Engineer: The target is a CheY-like receiver domain from Pseudomonadota: MASPAKALNGLRILVVEDNFLAAEVIRVVLEDNGYTVVGPVGRVDDGVRLAEAEALDGAVLDVNLNGDRCFPIAETLRGRGVPFMFLTGYDSSSIPAELRDTQRLGKPILEQQLIDAIGDLLAG

The starting nanobody, numbered sequentially along its chain, is: QVQLQESGGGLVQAGSSLRLACAATGSISSINRMGWYRQAPGKQRGMVAIIRSNGITQYADSVKGRFTISRDNAKNTVYLQMNSLKPEDTATYYCHAVSILKIGRLVEAWEYWGQGTQVTVSS

In silico complex, binder last:
Amino acid sequence: MASPAKALNGLRILVVEDNFLAAEVIRVVLEDNGYTVVGPVGRVDDGVRLAEAEALDGAVLDVNLNGDRCFPIAETLRGRGVPFMFLTGYDSSSIPAELRDTQRLGKPILEQQLIDAIGDLLAG
Amino acid sequence: QVQLQESGGGLVQAGSSLRLACAATGSISSINRMGWYRQAPGKQRGMVAIIRSNGITQYADSVKGRFTISRDNAKNTVYLQMNSLKPEDTATYYCHAVSILKIGRLVEAWEYWGQGTQVTVSS
């Protein structure tokens, strides 16, 4: 639930997306709505490094990162109790059973859908 | 569409300064960021400096403290002041811009590149 007490200002969102222009869209949408973007990064190893090291309130993860899967990043975030959501392409790739209840958002990105999804994610 | 015109490259001695300029024309109101990338022979193109429409700047570690990016909003021109140049700064420098467009409910990004300007730093 997006309330003033859960207002989005300053909350730190990790973005993992290998497509440069898609990453810029996500950054701009989040920043225009008061979030602080961590990253974006496009590689699984960079995503894991940030997921381990940074103070994070949430994360947006593209499932396919230049042929690699984001799932090691998701497992790291789950271990830290950081909520996350997946971005999926046209074809929903197979997601491991333990991650299948994870919130998903399809591409192409609609601004209000992303912001609503993040609000829902952070509300708990 | 956006067109980018670079200027200011050249051959200089190590320790010298140069100022690159990149003038943007066309659909410039949608530009969200501009910056400079460089590519030396045999290497990949890498970010040097960027400036976003809100004024935030970011630099590659190798140029921090030596290079400064700035913007003249009246001329829609971005500058890279390059001080204390080193031979390893030798590269083709490319202006880069990203436009963010809202088309209905979709948000799209487009990128544009200049033709590049050569900077050569002799020891």
């Amino acid at each position: 639930m997006a309330s003033p007490a859960k207002a989005l200002n300053g909350l730190r969102i990790l973005v993992v997306e290998d497509n440069f222009l898609a990453a810029e869209v996500i950054r701009v949408v989040l920043e225009d709505n008061g979030y602080t973007v961590v990253g974006p990064v496009g590689r699984v190893d960079d995503g894991v490094r940030l997921a381990e090291a940074e103070a994070l309130d949430g994360a947006v993860l593209d499932v396919n990162l230049n042929g690699d899967r984001c799932f090691p990043i998701a497992e790291t975030l789950r271990g830290r109790g950081v909520p996350f959501m997946f971005l999926t392409g046209y074809d929903s790739s197979s997601i491991p059973a333990e991650l299948r209840d994870t919130q998903r958002l399809g591409k192409p990105i609609l601004e209000q859908q992303l912001i609503d999804a993040i609000g829902d994610l952070l509300a708990g | 569409q956006v067109q980018l015109q670079e200027s200011g490259g050249g051959l200089v001695q190590a320790g010298s300064s140069l100022r690159l300029a990149c003038a943007a024309t066309g659909s410039i109101s949608s530009i969200n960021r501009m910056g400079w990338y460089r590519q030396a022979p045999g290497k990949q193109r890498g970010m040097v400096a960027i400036i976003r429409s809100n004024g935030i700047t970011q630099y590659a570690d190798s140029v921090k403290g030596r290079f400064t990016i700035s913007r003249d909003n009246a001329k829609n021109t971005v500058y890279l002041q390059m001080n204390s140049l080193k031979p390893e700064d030798t590269a083709t420098y490319y202006c880069h811009a990203v436009s963010i467009l809202k088309i209905g409910r979709l948000v799209e990004a487009w990128e544009y590149w200049g033709q590049g300007t050569q900077v050569t730093v002799s020891s």

How does it sit?

Analyst: Its CDR3 lies across target F20, L21, V25, V28, V29 and L110 and pairs with target E111. Binder R33 and R52 form salt bridges with target E24. All structures and binding effects here are computed predictions, not measurements.

Engineer: The first round combines R52D and V107R. Binder R52 pairs with target E24 and lies against R27; binder V107 touches target V25, V29 and E111. Which is predicted to bind more tightly, variant or starting design?

Analyst: The starting design, by far. The variant finds no reliable pose. Aspartate could repel E24 and arginine could crowd the valines, but their effects can't be separated.

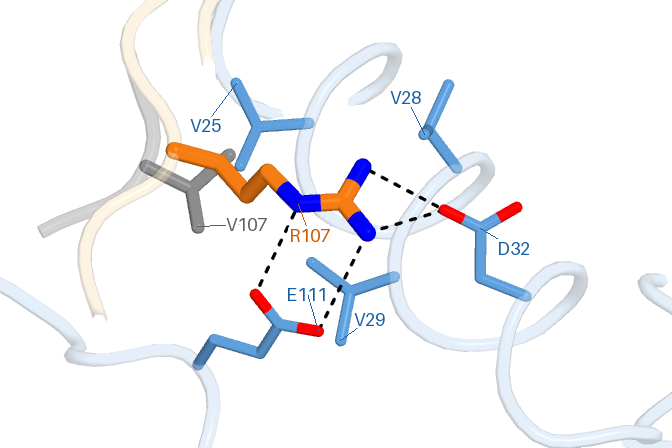
V107R near target V25, V29 and E111, with the old side chain gray, the new orange and target residues blue. Only one of the repeated predictions is pictured each time, with dashes for its possible hydrogen bonds; the text goes by what most predictions agree on, which may be fewer bonds.

Engineer: Binder N32 grazes target E24 and V28, and R105 makes a backbone hydrogen bond with target E111. Do N32K and R105Y weaken the predicted interaction?

Analyst: Yes, they weaken it. K32 has no lasting contact, and Y105 only brushes target L110 and E111. Losing the backbone bond may contribute, though either substitution could be responsible.

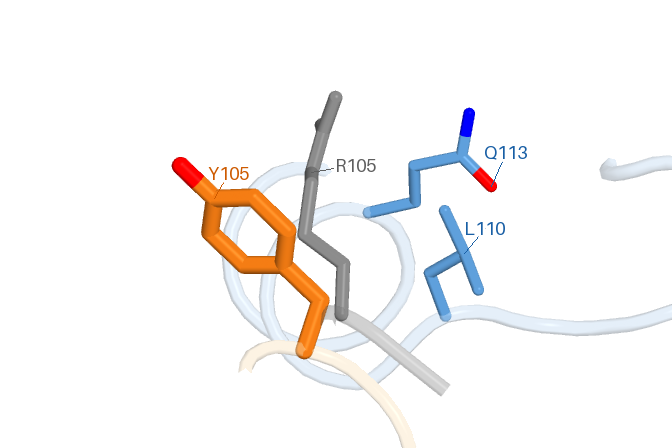
R105Y beside target L110 and Q113.

Engineer: With Q58E in CDR2 and S99L in CDR3, where neither residue steadily touches the target, should we expect improvement?

Analyst: Yes, improvement is expected, and this becomes the parent sequence. Neither new residue makes steady contact, and binder R33 stops packing against target E24. The contacts don't explain the gain.

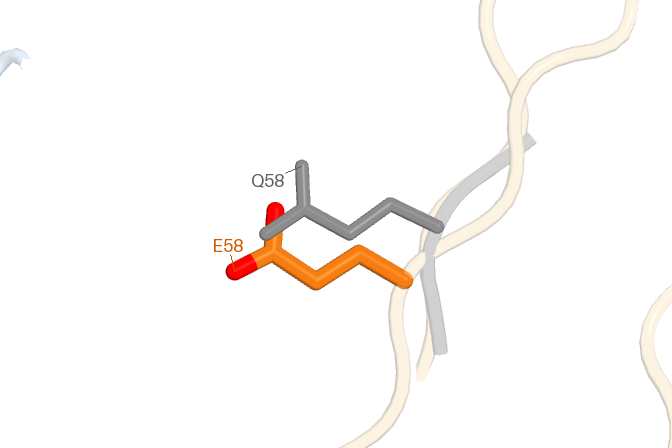
Q58E, with no target residue near enough to draw.

Engineer: Binder A109 rests on target L21. What does A109Y do to predicted affinity?

Analyst: It reduces it sharply, leaving no dependable pose. Alanine probably fits a space too tight for an aromatic ring.

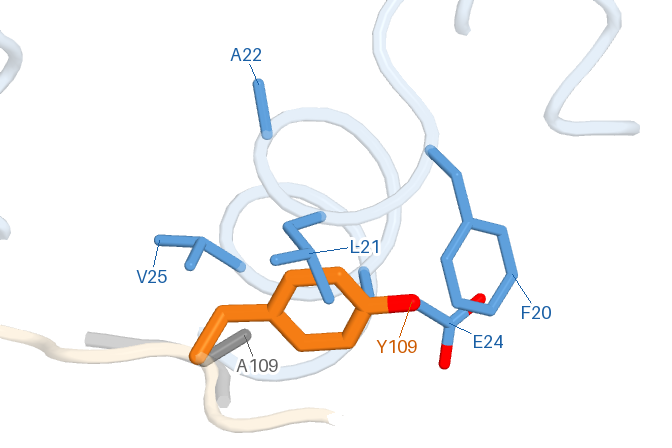
A109Y overlaid on the parent's pose, near target F20, L21 and V25.

Engineer: Binder R33 lies against target F20. Is R33N a predicted stronger binder, weaker binder, or no change?

Analyst: A much weaker binder, with no trustworthy pose. Asparagine likely lacks the reach to cover F20, and has no charge to offer nearby E24.

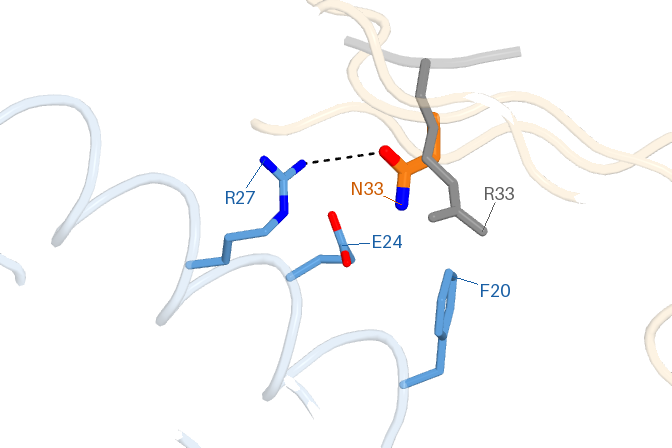
R33N with target F20, E24 and R27.

Engineer: Binder K102 forms salt bridges with target D32 and E111. Does K102R leave predicted affinity intact?

Analyst: It actually increases, so the parent sequence takes K102R. Both bridges remain, and arginine's broader charged group may span the two acids better.

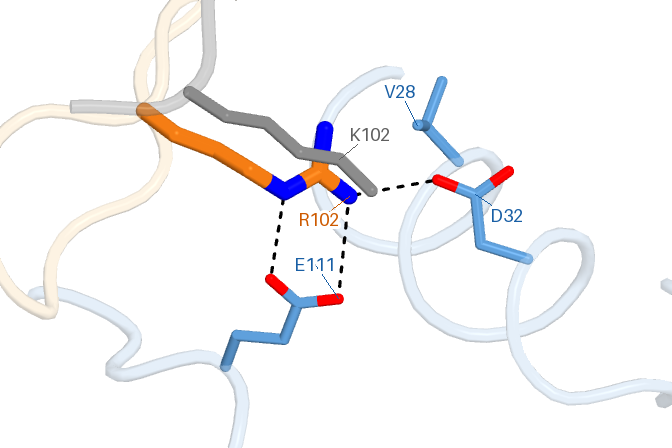
K102R with target V28, D32 and E111.

Engineer: Binder I100 sits on target V28. Which is modelled to bind more tightly, I100N or the parent sequence?

Analyst: The parent, by a wide margin. The variant docks differently, with N100 against target L11. A polar amide probably makes a poor partner for V28.

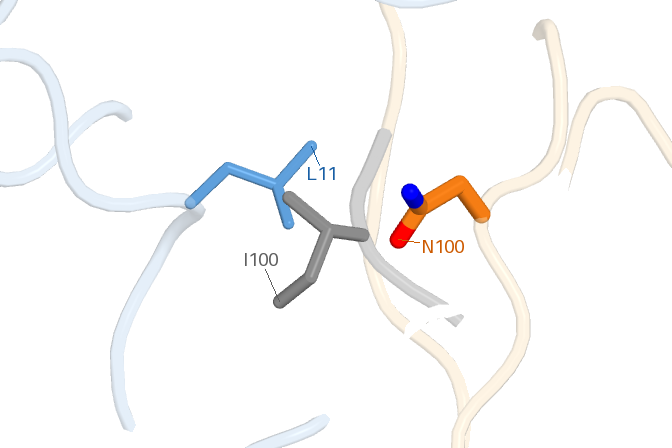
I100N near target L11, with the earlier binder overlaid on the new pose.

Engineer: The next round has I100Y and R102Y, replacing that V28 contact and the bridges to target D32 and E111. Does the predicted interaction weaken?

Analyst: Yes, severely, and no convincing pose emerges. Tyrosine may be too bulky at 100 and cannot supply the charge at 102; either could suffice.

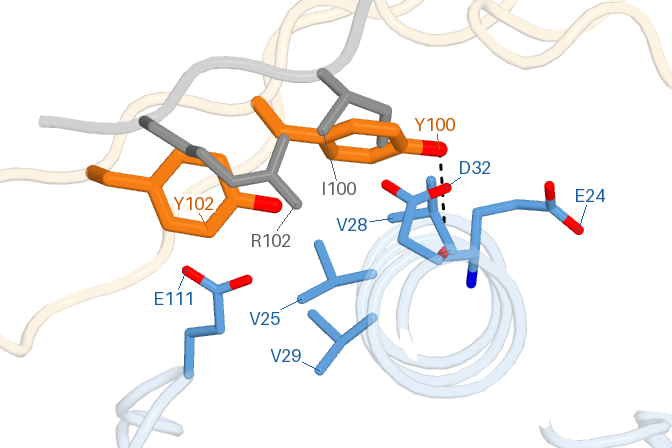
I100Y and R102Y near target V28, D32 and E111.

Engineer: In the parent, binder R105 only skims target L110 and E111. Should we expect R105L to help?

Analyst: Expect no meaningful change, so R105 stays. Leucine packs against L110 and makes the backbone bond to E111, yet those contacts bring no evident gain.

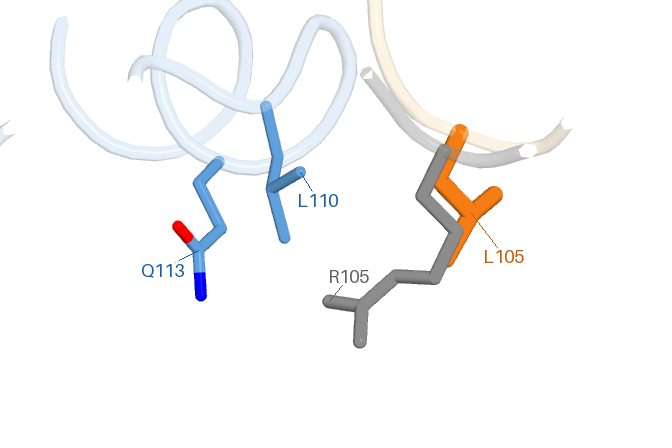
R105L beside target L110 and Q113.

Engineer: Binder N32, in CDR1, just brushes target V28. What does N32I do to computed affinity?

Analyst: It reduces it. I32 grazes target E24 and V28, and binder I100 gains contact with target V25. The contacts offer no clear cause.

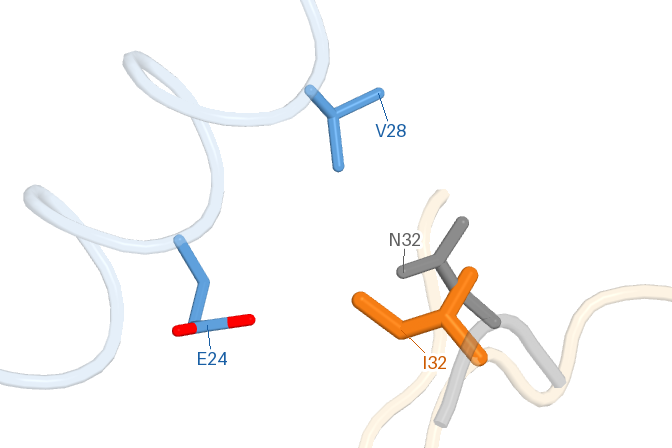
N32I with target E24 and V28.

Engineer: Binder R33 and R52 both pair with target E24, while touching F20 and R27 respectively. Where do predictions sort R33G with R52L: stronger, weaker or unchanged?

Analyst: Far weaker, without a credible pose. Removing both positive partners of E24 is a plausible cause, and glycine also leaves nothing to cover F20.

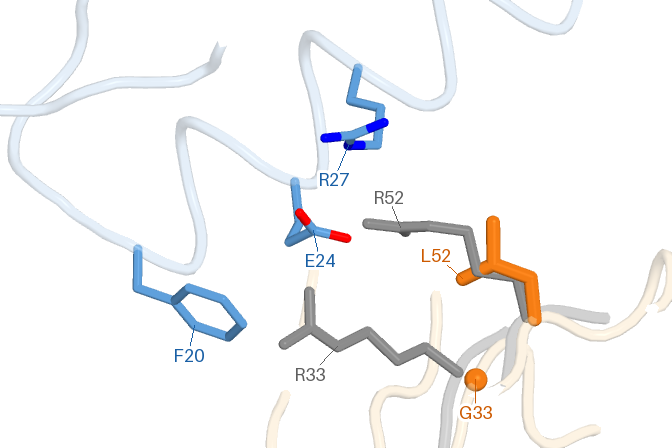
R33G and R52L overlaid on the parent's pose, near target F20, E24 and R27.

Engineer: Binder E108 has slight contact with target V25, and A109 sits on target L21. Do E108F and A109L leave modelled affinity intact?

Analyst: No, it drops steeply and the pose becomes uncertain. Crowding at 109 would fit the A109Y result, though E108F may contribute.

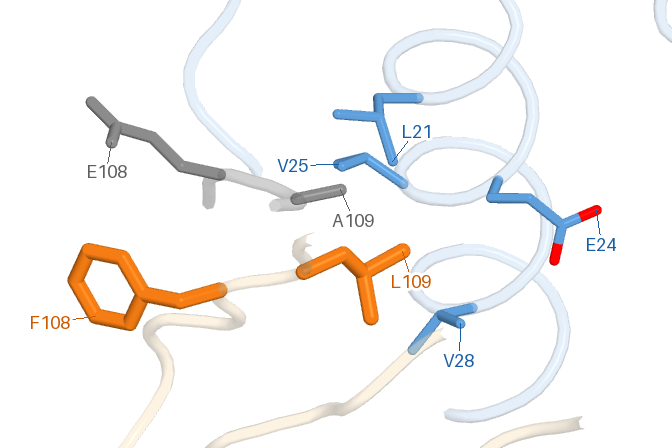
E108F and A109L near target L21, E24 and V25.

Engineer: Now N32T, again replacing the light touch on target V28. Which has the tighter predicted binding, variant or parent?

Analyst: The parent, by a lot. T32 hydrogen-bonds to target E24 and packs against V28. Binder V98 gains target L21 and E24, and I100 gains E24, but R33 loses its salt bridge. The new contacts may disturb a better arrangement around E24.

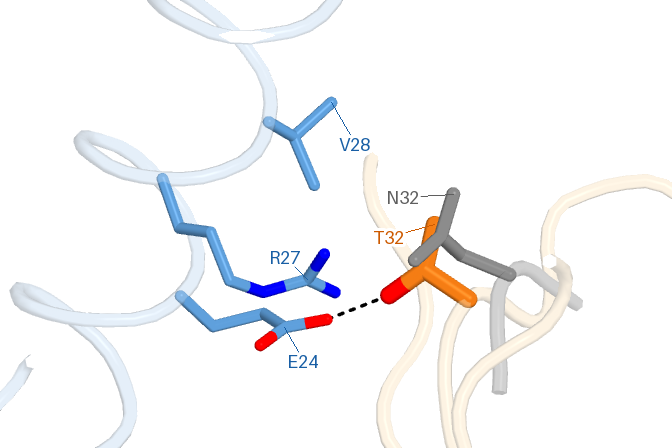
N32T with target E24, R27 and V28.

Engineer: Binder R105 skims target L110 and E111, and W110 grazes target L21. Do R105G and W110Y weaken the computed interaction?

Analyst: No, it tightens, and both enter the parent sequence. G105 makes the backbone bond to E111, while Y110 still only grazes L21. Glycine may ease the loop into place, but L105 made that bond without a gain, and W110Y could be responsible.

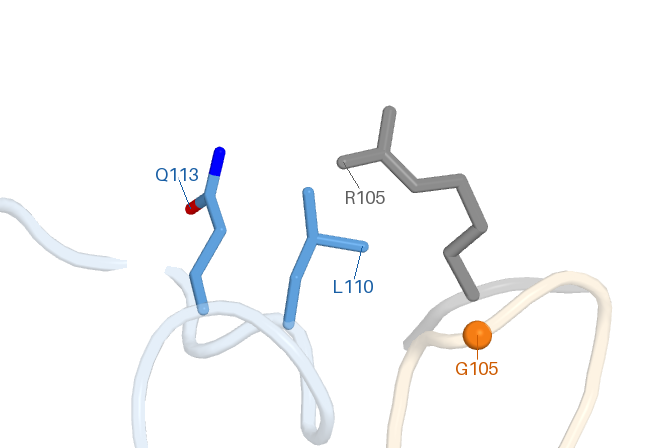
R105G beside target L110 and Q113.

Engineer: Binder L106 rests on target L110, and V107 on target V25, V29 and E111. Should we expect improvement from L106T with V107S?

Analyst: No, expect a large decline. T106 keeps L110. S107 keeps V25 and E111 and hydrogen-bonds to the latter, but loses V29, while binder I100 gains V25. The polar additions probably don't repay the lost hydrophobic surface.

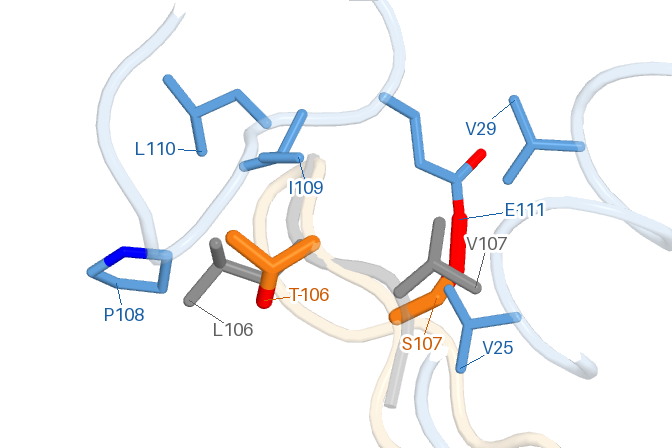
L106T and V107S near target V25, V29, L110 and E111.

Engineer: Binder M34, in CDR1, has no consistent target contact. What does M34I do to predicted affinity?

Analyst: It leaves it about the same, so M34 stays. I34 makes no steady contact either. Binder R33 loses its bridge to target E24, so that loss alone need not be costly.

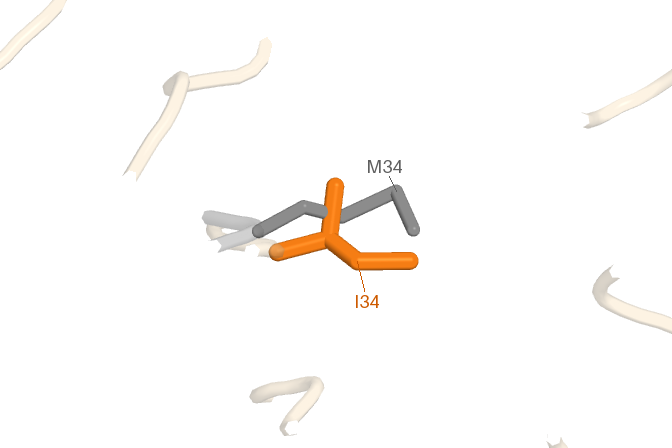
M34I, with no target residue near enough to draw.

Engineer: Which design comes out best overall?

Analyst: The one carrying Q58E, S99L, K102R, R105G and W110Y. It has a confidently modelled interface and is predicted to bind far better than the start: QVQLQESGGGLVQAGSSLRLACAATGSISSINRMGWYRQAPGKQRGMVAIIRSNGITEYADSVKGRFTISRDNAKNTVYLQMNSLKPEDTATYYCHAVLILRIGGLVEAYEYWGQGTQVTVSS

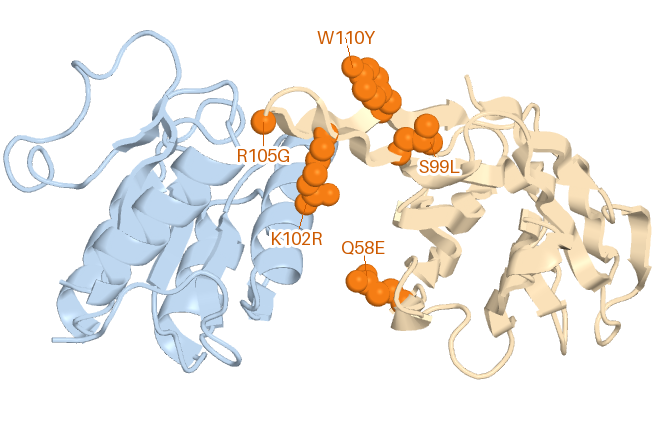
The final complex, with the target pale blue, the binder pale orange and changed side chains as orange spheres.

Engineer: What does this target want from a binder?

Analyst: The predictions favor a hydrophobic center flanked by positive charges. Binder I100, L106 and V107 provide aliphatic cover for target V28, L110, V25 and V29, and a small A109 fits against target L21. Binder H96, V98 and E111 also cover target F20 and L21, though they go untested.

Arginines at binder 33 and 52 face target E24, with R33 also covering F20, and arginine is preferred to lysine at 102, between target D32 and E111. Binder 105 offers a backbone bond and needs no large side chain.

The predictions argue against bulk at 109, polar or charged replacements in the hydrophobic center, removing those arginines, and exchanging binder N32 for isoleucine or threonine, even when new contacts appear.